# Reading the interface of a thioesterase minibinder

The target is an acyl-CoA thioesterase from Hellea sp., and the binder is a 94-residue miniprotein.

Target sequence: MKRPSTPKKDIYKYFIRIKTRWNDNDSYGHVNNAIYHEYMDTVVNNFLIEHKITNSSESSPIGFVVSNSCTYFRPVKYPDTLNIGLRIIKIGKSSVTYDVGIFKNNEPEASARGTYVHVYVDKKMRKPICISNKMENKLNKIRSLSN

Starting binder: NDDDDANRVPASLSVSLGVLRMLAGADDPDDDAIVETALTVVLGRAVDGFGFDPDDPDDRARIDAILADYDTAVRAALAAGPVLVTRNLRVPVN

Modelled complex:
Amino acid sequence: MKRPSTPKKDIYKYFIRIKTRWNDNDSYGHVNNAIYHEYMDTVVNNFLIEHKITNSSESSPIGFVVSNSCTYFRPVKYPDTLNIGLRIIKIGKSSVTYDVGIFKNNEPEASARGTYVHVYVDKKMRKPICISNKMENKLNKIRSLSN
Amino acid sequence: NDDDDANRVPASLSVSLGVLRMLAGADDPDDDAIVETALTVVLGRAVDGFGFDPDDPDDRARIDAILADYDTAVRAALAAGPVLVTRNLRVPVN
């Protein structure tokens, strides 16, 4: 597929629901672009915590965001309710690439779509570390290459 | 041109200098190594995230423009100290 299109919900494997807040809006009456990155952080970290992939344990690797992108198809504003879908599209040696779909209200087409890339590092060395087979197995629960 | 703009939407792309430094592979990477790592990440996002085709001459020209912009922005950020480099783009959609 050469050009992106708005995704449908069925490609995503994990969802959370968020109500937008009054303060999410900028002065133009729409959700500020920086807040979309907070929504992506939320769905990714909810998944990781729910599946015990990352936790507060001292031995857990730290995921750092190497890059973050978002494409904005339609505006979102308070008081929209968001269904935020998540899937993994690539598991590298030390990295995980997520695809995030942001769907407002009951709309079937995404309002925004983002790519969120983690790199996992050793807490002490601050160097990339290979994703373990155990971690990869848990991540595979939401892996999908469907378009 | 204006017809191409009708099929484009706003987008943003951020890269983290701190993480790029870790990915550059040396204990104390120089600025060129960090920039090269950043451009590799940005190229990957342009292709995989925004659907630019590097084999299409028009898309390749746009990729090259994005990479040149990031080269400049990352070098400026390394000198000035910001930890994130964010650029706003217009990207094609179906």
């Amino acid at each position: 597929m050469k050009r992106p299109s708005t995704p449908k919900k069925d490609i995503y494997k994990y969802f959370i629901r968020i109500k937008t807040r009054w303060n999410d809006n900028d002065s133009y009456g729409h959700v500020n672009n920086a807040i979309y990155h907070e929504y992506m952080d939320t769905v990714v970290n909810n998944f990781l915590i729910e599946h015990k992939i990352t936790n507060s344990s001292e031995s857990s690797p730290i995921g750092f965001v190497v890059s973050n992108s978002c494409t904005y198809f339609r505006p979102v504003k308070y008081p929209d309710t968001l269904n935020i879908g998540l899937r993994i599209i690539k598991i590298g040696k030390s990295s995980v690439t997520y695809d995030v779909g942001i769907f407002k209200n009951n709309e079937p087409e995404a309002s925004a779509r983002g790519t969120y890339v983690h790199v996992y590092v050793d807490k002490k060395m601050r160097k990339p570390i290979c994703i373990s087979n155990k971690m990869e197995n848990k991540l595979n629960k939401i892996r999908s290459l469907s378009n | 041109n204006d017809d191409d703009d009708a099929n484009r939407v706003p987008a943003s792309l951020s890269v983290s200098l701190g993480v790029l430094r870790m990915l550059a592979g040396a204990d104390d990477p120089d600025d060129d190594a960090i920039v090269e790592t950043a451009l590799t990440v940005v190229l990957g996002r342009a292709v995989d995230g925004f659907g630019f085709d590097p084999d299409d001459p028009d898309d390749r020209a746009r990729i090259d423009a994005i990479l040149a912009d990031y080269d400049t922005a990352v070098r400026a950020a390394l000198a000035a100290g910001p930890v994130l480099v964010t650029r706003n783009l217009r990207v094609p959609v179906n």

The site centers on the target strand from F64 to Y72 and takes in neighboring strands, F73 and the N-terminal loop around R3. The binder's first strand lies alongside, making backbone hydrogen bonds with target V66, N68, C70 and Y72.

Every structure and outcome here reflects a computer model's judgment of the interface, with nothing measured in a lab. All swaps are in the binder, and each mutant is built from and compared with the running best, initially the starting design.

## 1. V9T + S12T + F50H + V91N

What happens when three hydrophobic residues turn polar and a serine gains a methyl group?

Prediction: The mutant scores far below the start. H50 adds hydrogen bonds to target S69 and T71, while T9 and T12 add contact with target T71 and Y72, respectively. However, position 91 loses its slight touch on target T71, and binder D59 and P92 let go of target R3. The new polar contacts may not repay the lost hydrophobic character, though no swap is isolated.

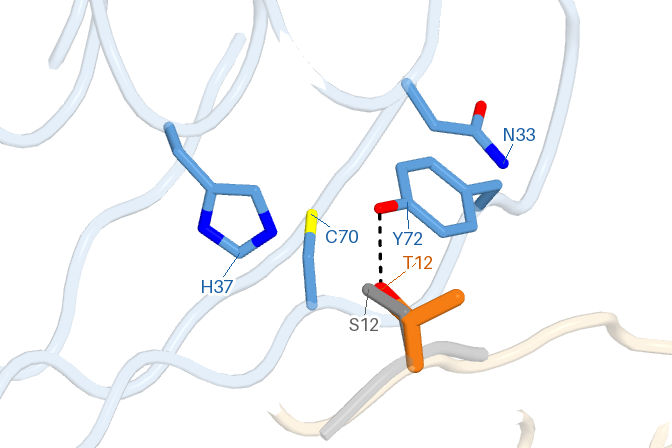
S12T with target N33, H37, C70 and Y72; in the close-ups, the old side chain is gray, the new one orange and target residues blue. Each close-up shows one of several predicted models, with close polar atoms joined by dashes; the text goes by what most predictions agree on, which may be fewer bonds.

## 2. V15D + G51R

How does the binder take new charges in its first strand and a loop?

Prediction: Computed binding goes down sharply, and the model cannot place the binder reliably. V15 originally grazes target V66 and S67, and G51 lies by target K2, R3 and P4. Aspartate may disrupt the pairing strand, or arginine may repel the target's positive N-terminus.

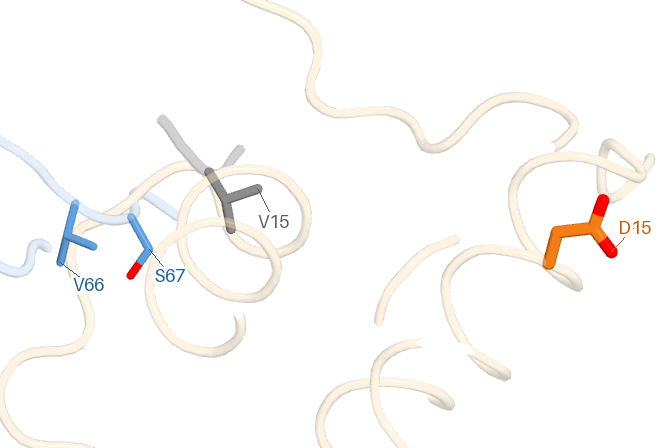
V15D, laid onto the earlier pose, with target V66 and S67.

## 3. F50S + G51Q

What follows from polar side chains at the end of the third helix?

Prediction: Predicted binding is greatly reduced. F50 rests against target S69, whereas S50 contacts target K2 instead. Q51 meets target P4 and hydrogen-bonds to T71, but binder D27 loses its salt bridge with target K127. Removing the aromatic ring or the flexible glycine could be responsible.

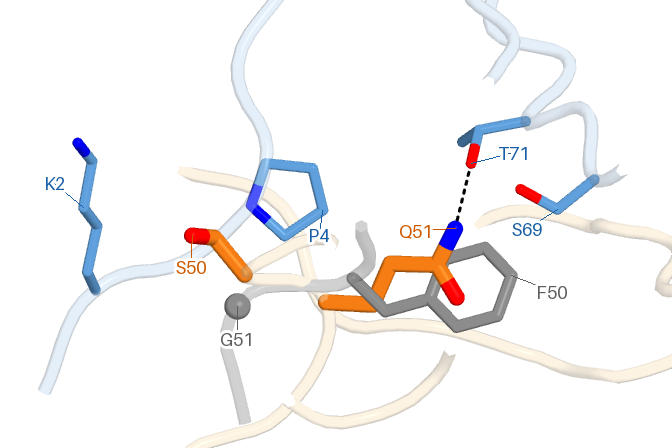
F50S + G51Q with target K2, P4, S69 and T71.

## 4. P10R + S12N + P92L + N94R

What do swaps in the first strand and at the C-terminus bring?

Prediction: This mutant underperforms the start in silico. Positions 10 and 12 keep their strand pairing, R10 adds a hydrogen bond to target N33, and L92 still touches target R3. R94, however, gives up the asparagine's hydrogen bonds with target R3 and P4 and puts a positive charge beside R3, a plausible cost.

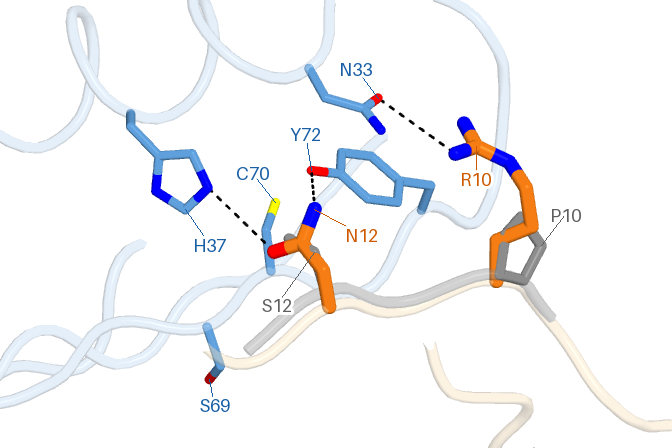
S12N + P10R with target N33, H37, S69, C70 and Y72.

## 5. A11V + V15T + R45A + N94S

How do two strand swaps fare alongside shorter side chains in the third helix and tail?

Prediction: The set is predicted to be very harmful. V11 and T15 contact the same target residues as their predecessors. A45 no longer reaches target T115 and V117, and S94 releases target R3 and P4. These losses may explain the drop, but their shares cannot be separated.

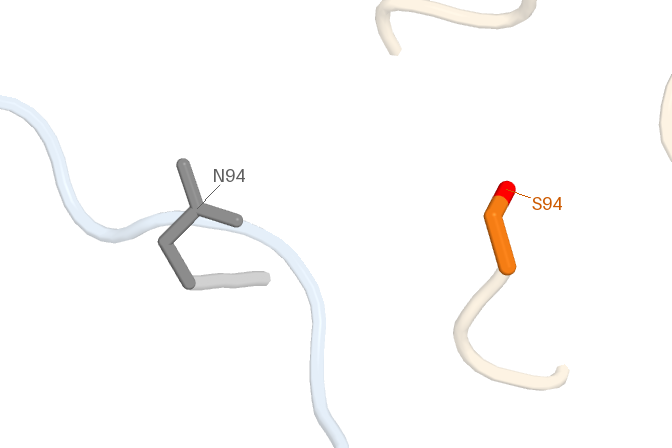
N94S, with the old binder laid onto the new pose and no target residue near enough to draw.

## 6. S12R + A26G + F52R + V91I

What is the effect of two arginines and two modest size changes?

Prediction: The mutant scores well below the start, with no dependable docking arrangement. In the starting design, S12 pairs with target C70 and hydrogen-bonds to Y72, a spot arginine might crowd. A26 and V91 only brush the target, and F52 makes no lasting contact, so disturbance of the binder's own fold is also possible.

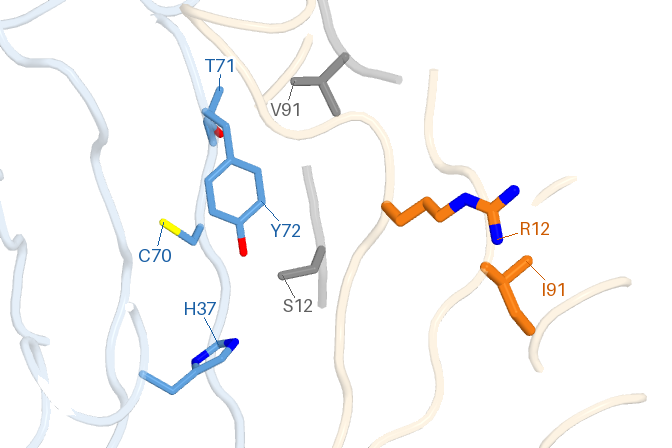
S12R + V91I, laid onto the earlier pose, with target H37, C70, T71 and Y72.

## 7. L84Q

What does a polar swap in the second strand do?

Prediction: Predicted binding is improved, and L84Q becomes the running best. Neither leucine nor glutamine holds a contact with the target, so the interface offers no explanation.

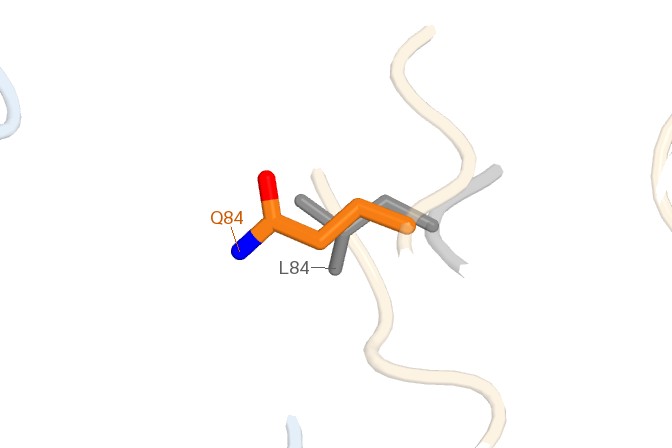
L84Q, with no target residue near enough to draw.

## 8. T40P

How does proline fare in the third helix?

Prediction: It is predicted to be harmless, scoring about level with the running best, and is not kept. Neither residue engages the target. Elsewhere, binder V19 gains contact with target V65 and V119 while binder L23 leaves target V66, among other shifts that appear to balance out.

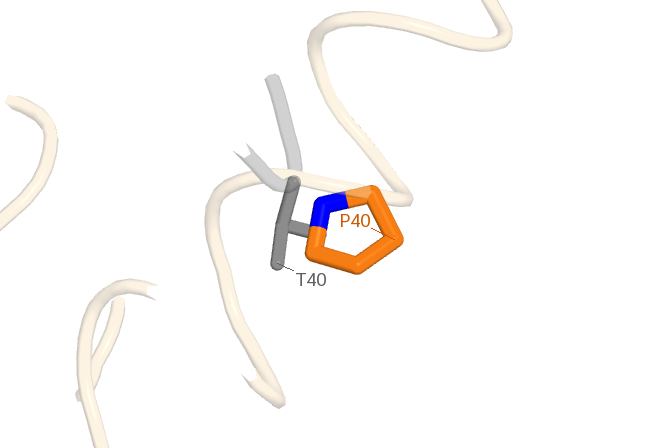
T40P, with no target residue near enough to draw.

## 9. R8K + S16R + D30S + T40P

What if that proline comes with three swaps involving charged residues?

Prediction: The mutant outperforms the running best in silico, and all four swaps carry forward. R16 keeps the backbone bond to target V66 and lays its long side chain against V65 and V66. K8 no longer shows the arginine's like-charge approach to target R3, while positions 30 and 40 remain off the interface. Binder R45 also gains a hydrogen bond to target S67. More contact and less repulsion may both contribute.

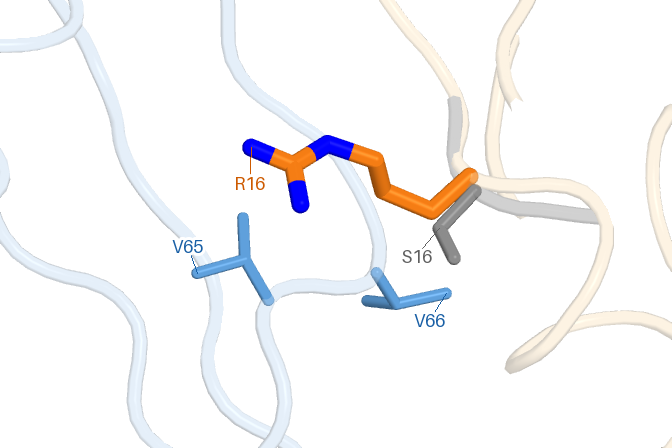
S16R with target V65 and V66.

## 10. S14M + L20I + R45L + F50W

What comes of a more hydrophobic first strand and third helix, plus an isomer swap at position 20?

Prediction: Computed binding goes down steeply, leaving the binder's placement uncertain. In the running best, S14 pairs with target N68, L20 skims V66 and F50 sits on S69. Leucine cannot reproduce the side-chain hydrogen bonds from R45 to target S67 and T115, and tryptophan may be too bulky, but neither is tested alone.

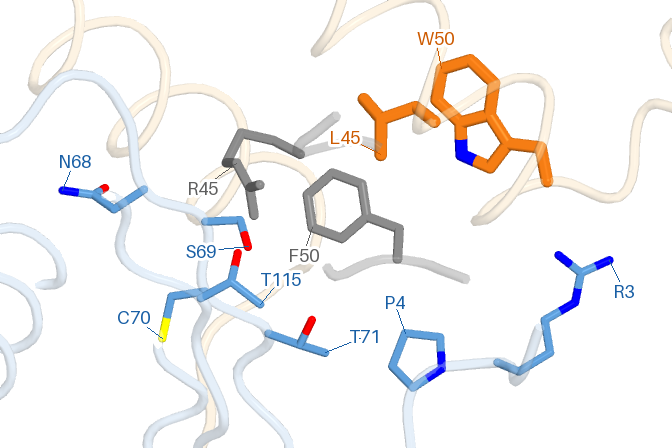
R45L + F50W, laid onto the earlier pose, with target R3, P4, N68, S69, C70, T71 and T115.

## 11. L20V + P82Q

How does a smaller residue in the second helix combine with replacing a loop proline?

Prediction: The pair scores far below the running best, and no trustworthy complex emerges. L20 only grazes target V66 beforehand, and P82 has no regular target partner, so contacts do not account for the drop.

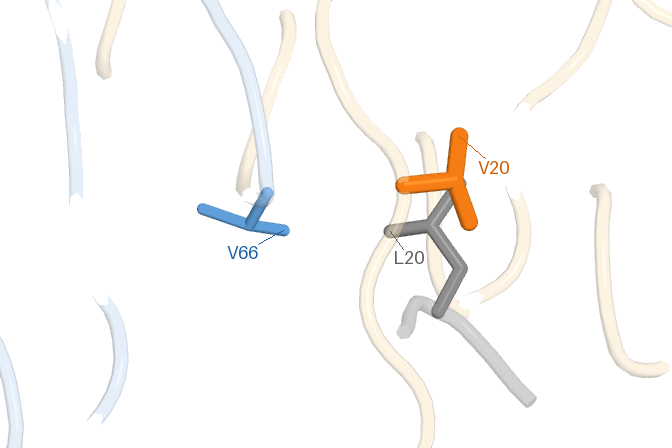
L20V, laid onto the earlier pose, with target V66.

## 12. L20V + V83T

What if the same valine accompanies a different loop swap?

Prediction: Predicted binding is improved, making this the running best. V20 brushes target V66 just as leucine does, and position 83 stays off the target, leaving the gain unexplained. Since L20V is tolerated here, suspicion in mutant 11 falls on P82Q, perhaps because the proline shapes its loop.

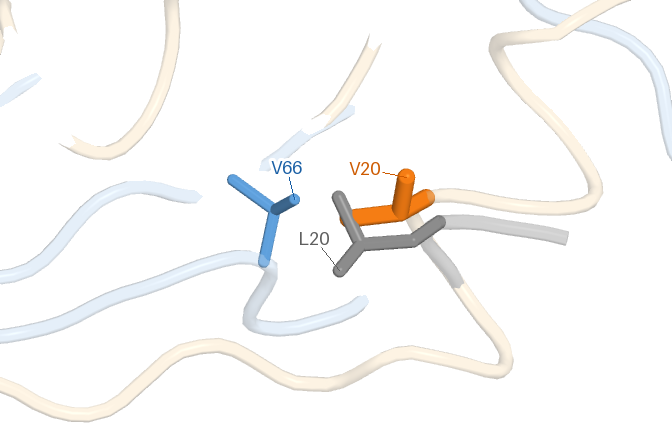
L20V with target V66.

## 13. L13S + R16W

How does the first strand respond to shrinking one side chain and making another aromatic?

Prediction: The swaps are predicted to be highly harmful, and the model finds no convincing fit. Beforehand, L13 lightly touches target N68 and S69, and R16 lies over V65 and V66. Serine may weaken the strand's hydrophobic support, or the rigid tryptophan may not fit where flexible arginine does.

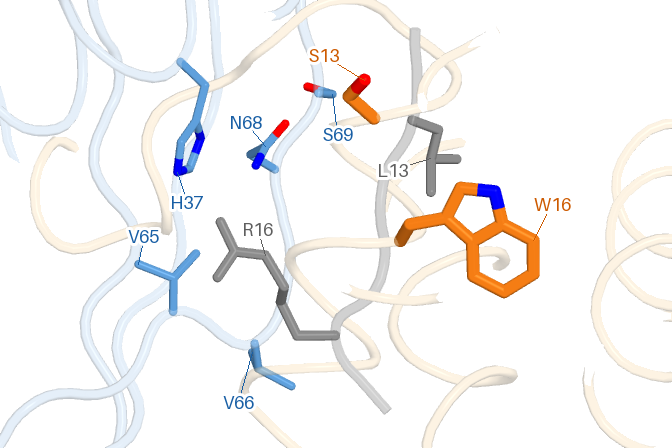
R16W + L13S, laid onto the earlier pose, with target H37, V65, V66, N68 and S69.

## 14. A11V + F52H

What do a branched strand residue and a loop histidine do together?

Prediction: The mutant underperforms the running best by a wide margin in silico. V11 presses more fully on target T71, and H52 gains a hydrogen bond to target R3. Yet binder R45 loses close contact with target S67 and N68, and binder D48 loses its salt bridge with target K90. The local gains may come at the cost of the third helix's fit.

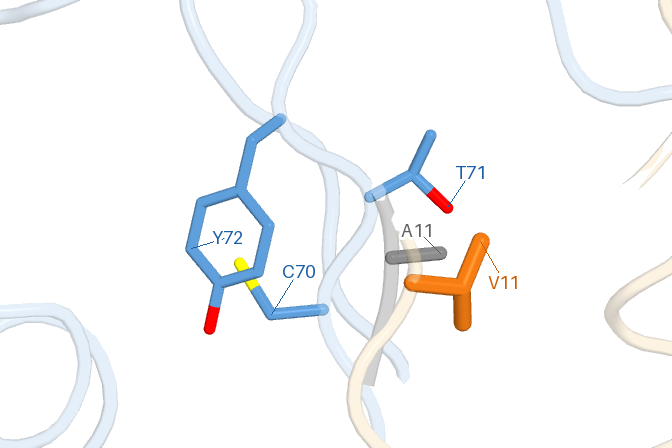
A11V with target C70, T71 and Y72.

## 15. R16N + D59V

What happens when opposite charges leave the first strand and fourth helix?

Prediction: Predicted binding is essentially unchanged, and the running best stays. N16 keeps its backbone bond and contact with target V66 but misses V65, and V59 gives up the salt bridge with target R3. Neither lost interaction seems essential, although the swaps could offset each other.

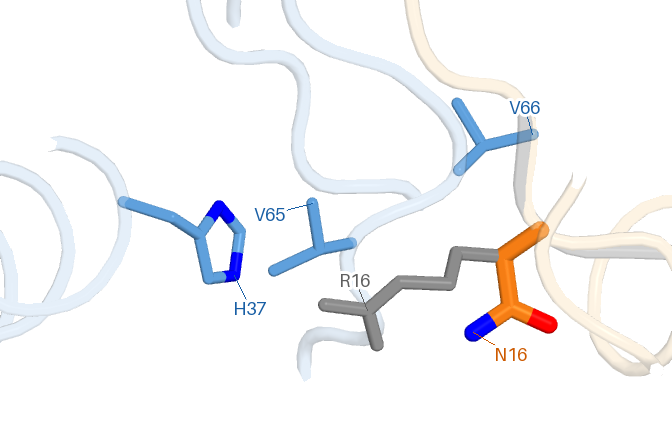
R16N with target H37, V65 and V66.

## 16. R45E

What does reversing a charge in the third helix do?

Prediction: Computed binding holds about steady, so arginine remains. Like R45, E45 hydrogen-bonds to target S67 and T115. It adds bonds to target S69 and the N68 backbone while losing contact with V117. Hydroxyl groups can both donate and accept hydrogen bonds, which suggests why either charge serves.

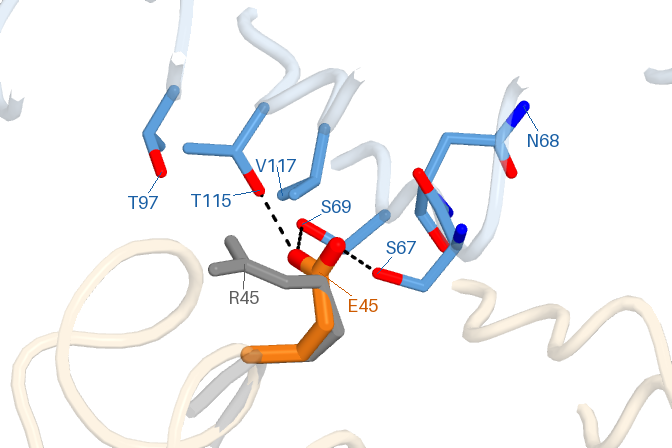
R45E with target S67, N68, S69, T97, T115 and V117.

## 17. P10H + S12A + V41I + F50L

How do two swaps in the first strand combine with two in the third helix?

Prediction: The mutant scores far below the running best and has no reliable bound position. In the running best, P10 and S12 bond with target Y72, V41 rests on V66 and F50 on S69. Losing the serine hydroxyl or the aromatic ring may matter, but the cause is unresolved.

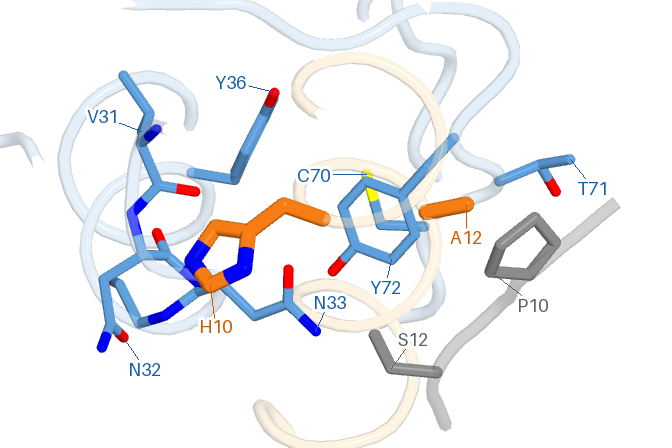
S12A + P10H, laid onto the earlier pose, with target residues including N33, Y36, C70, T71 and Y72.

## The overall best design

Mutant 12 is the overall best, carrying R8K + S16R + L20V + D30S + T40P + V83T + L84Q. It scores far above the start, and its predicted interface is confident.

Final binder: NDDDDANKVPASLSVRLGVVRMLAGADDPSDDAIVETALPVVLGRAVDGFGFDPDDPDDRARIDAILADYDTAVRAALAAGPTQVTRNLRVPVN

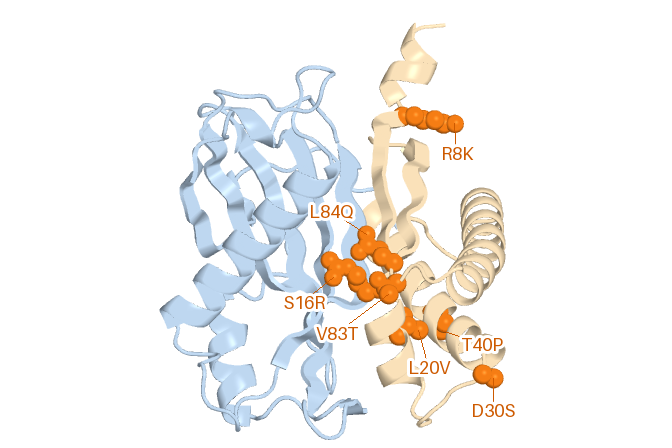
The final complex, with the target pale blue, the binder pale orange and side chains that differ from the start shown as orange spheres.

## What this target wants

The predictions favor preserving the backbone pairing of binder positions 10, 12, 14 and 16 with target Y72, C70, N68 and V66. Serine suits position 12, while position 16 accepts arginine or asparagine. Hydrophobic side chains flank this pairing: binder V19, M22, L23 and V41 cover target F64, V66, V119 and P128, and binder V9 and V93 meet target F73.

Position 45 appears to need a long hydrogen-bonding side chain of either charge for target S67 and T115. The favored designs also keep F50 against target S69, D48 by target K90 and N94 by target R3.

The predictions argue against new positive charge near the target's N-terminus and against replacing F50, G51, F52 or P82. These cautions are tentative because each comes from combined swaps. Extra contacts alone do not ensure better predicted binding, and swaps away from the target, such as L84Q, can improve it.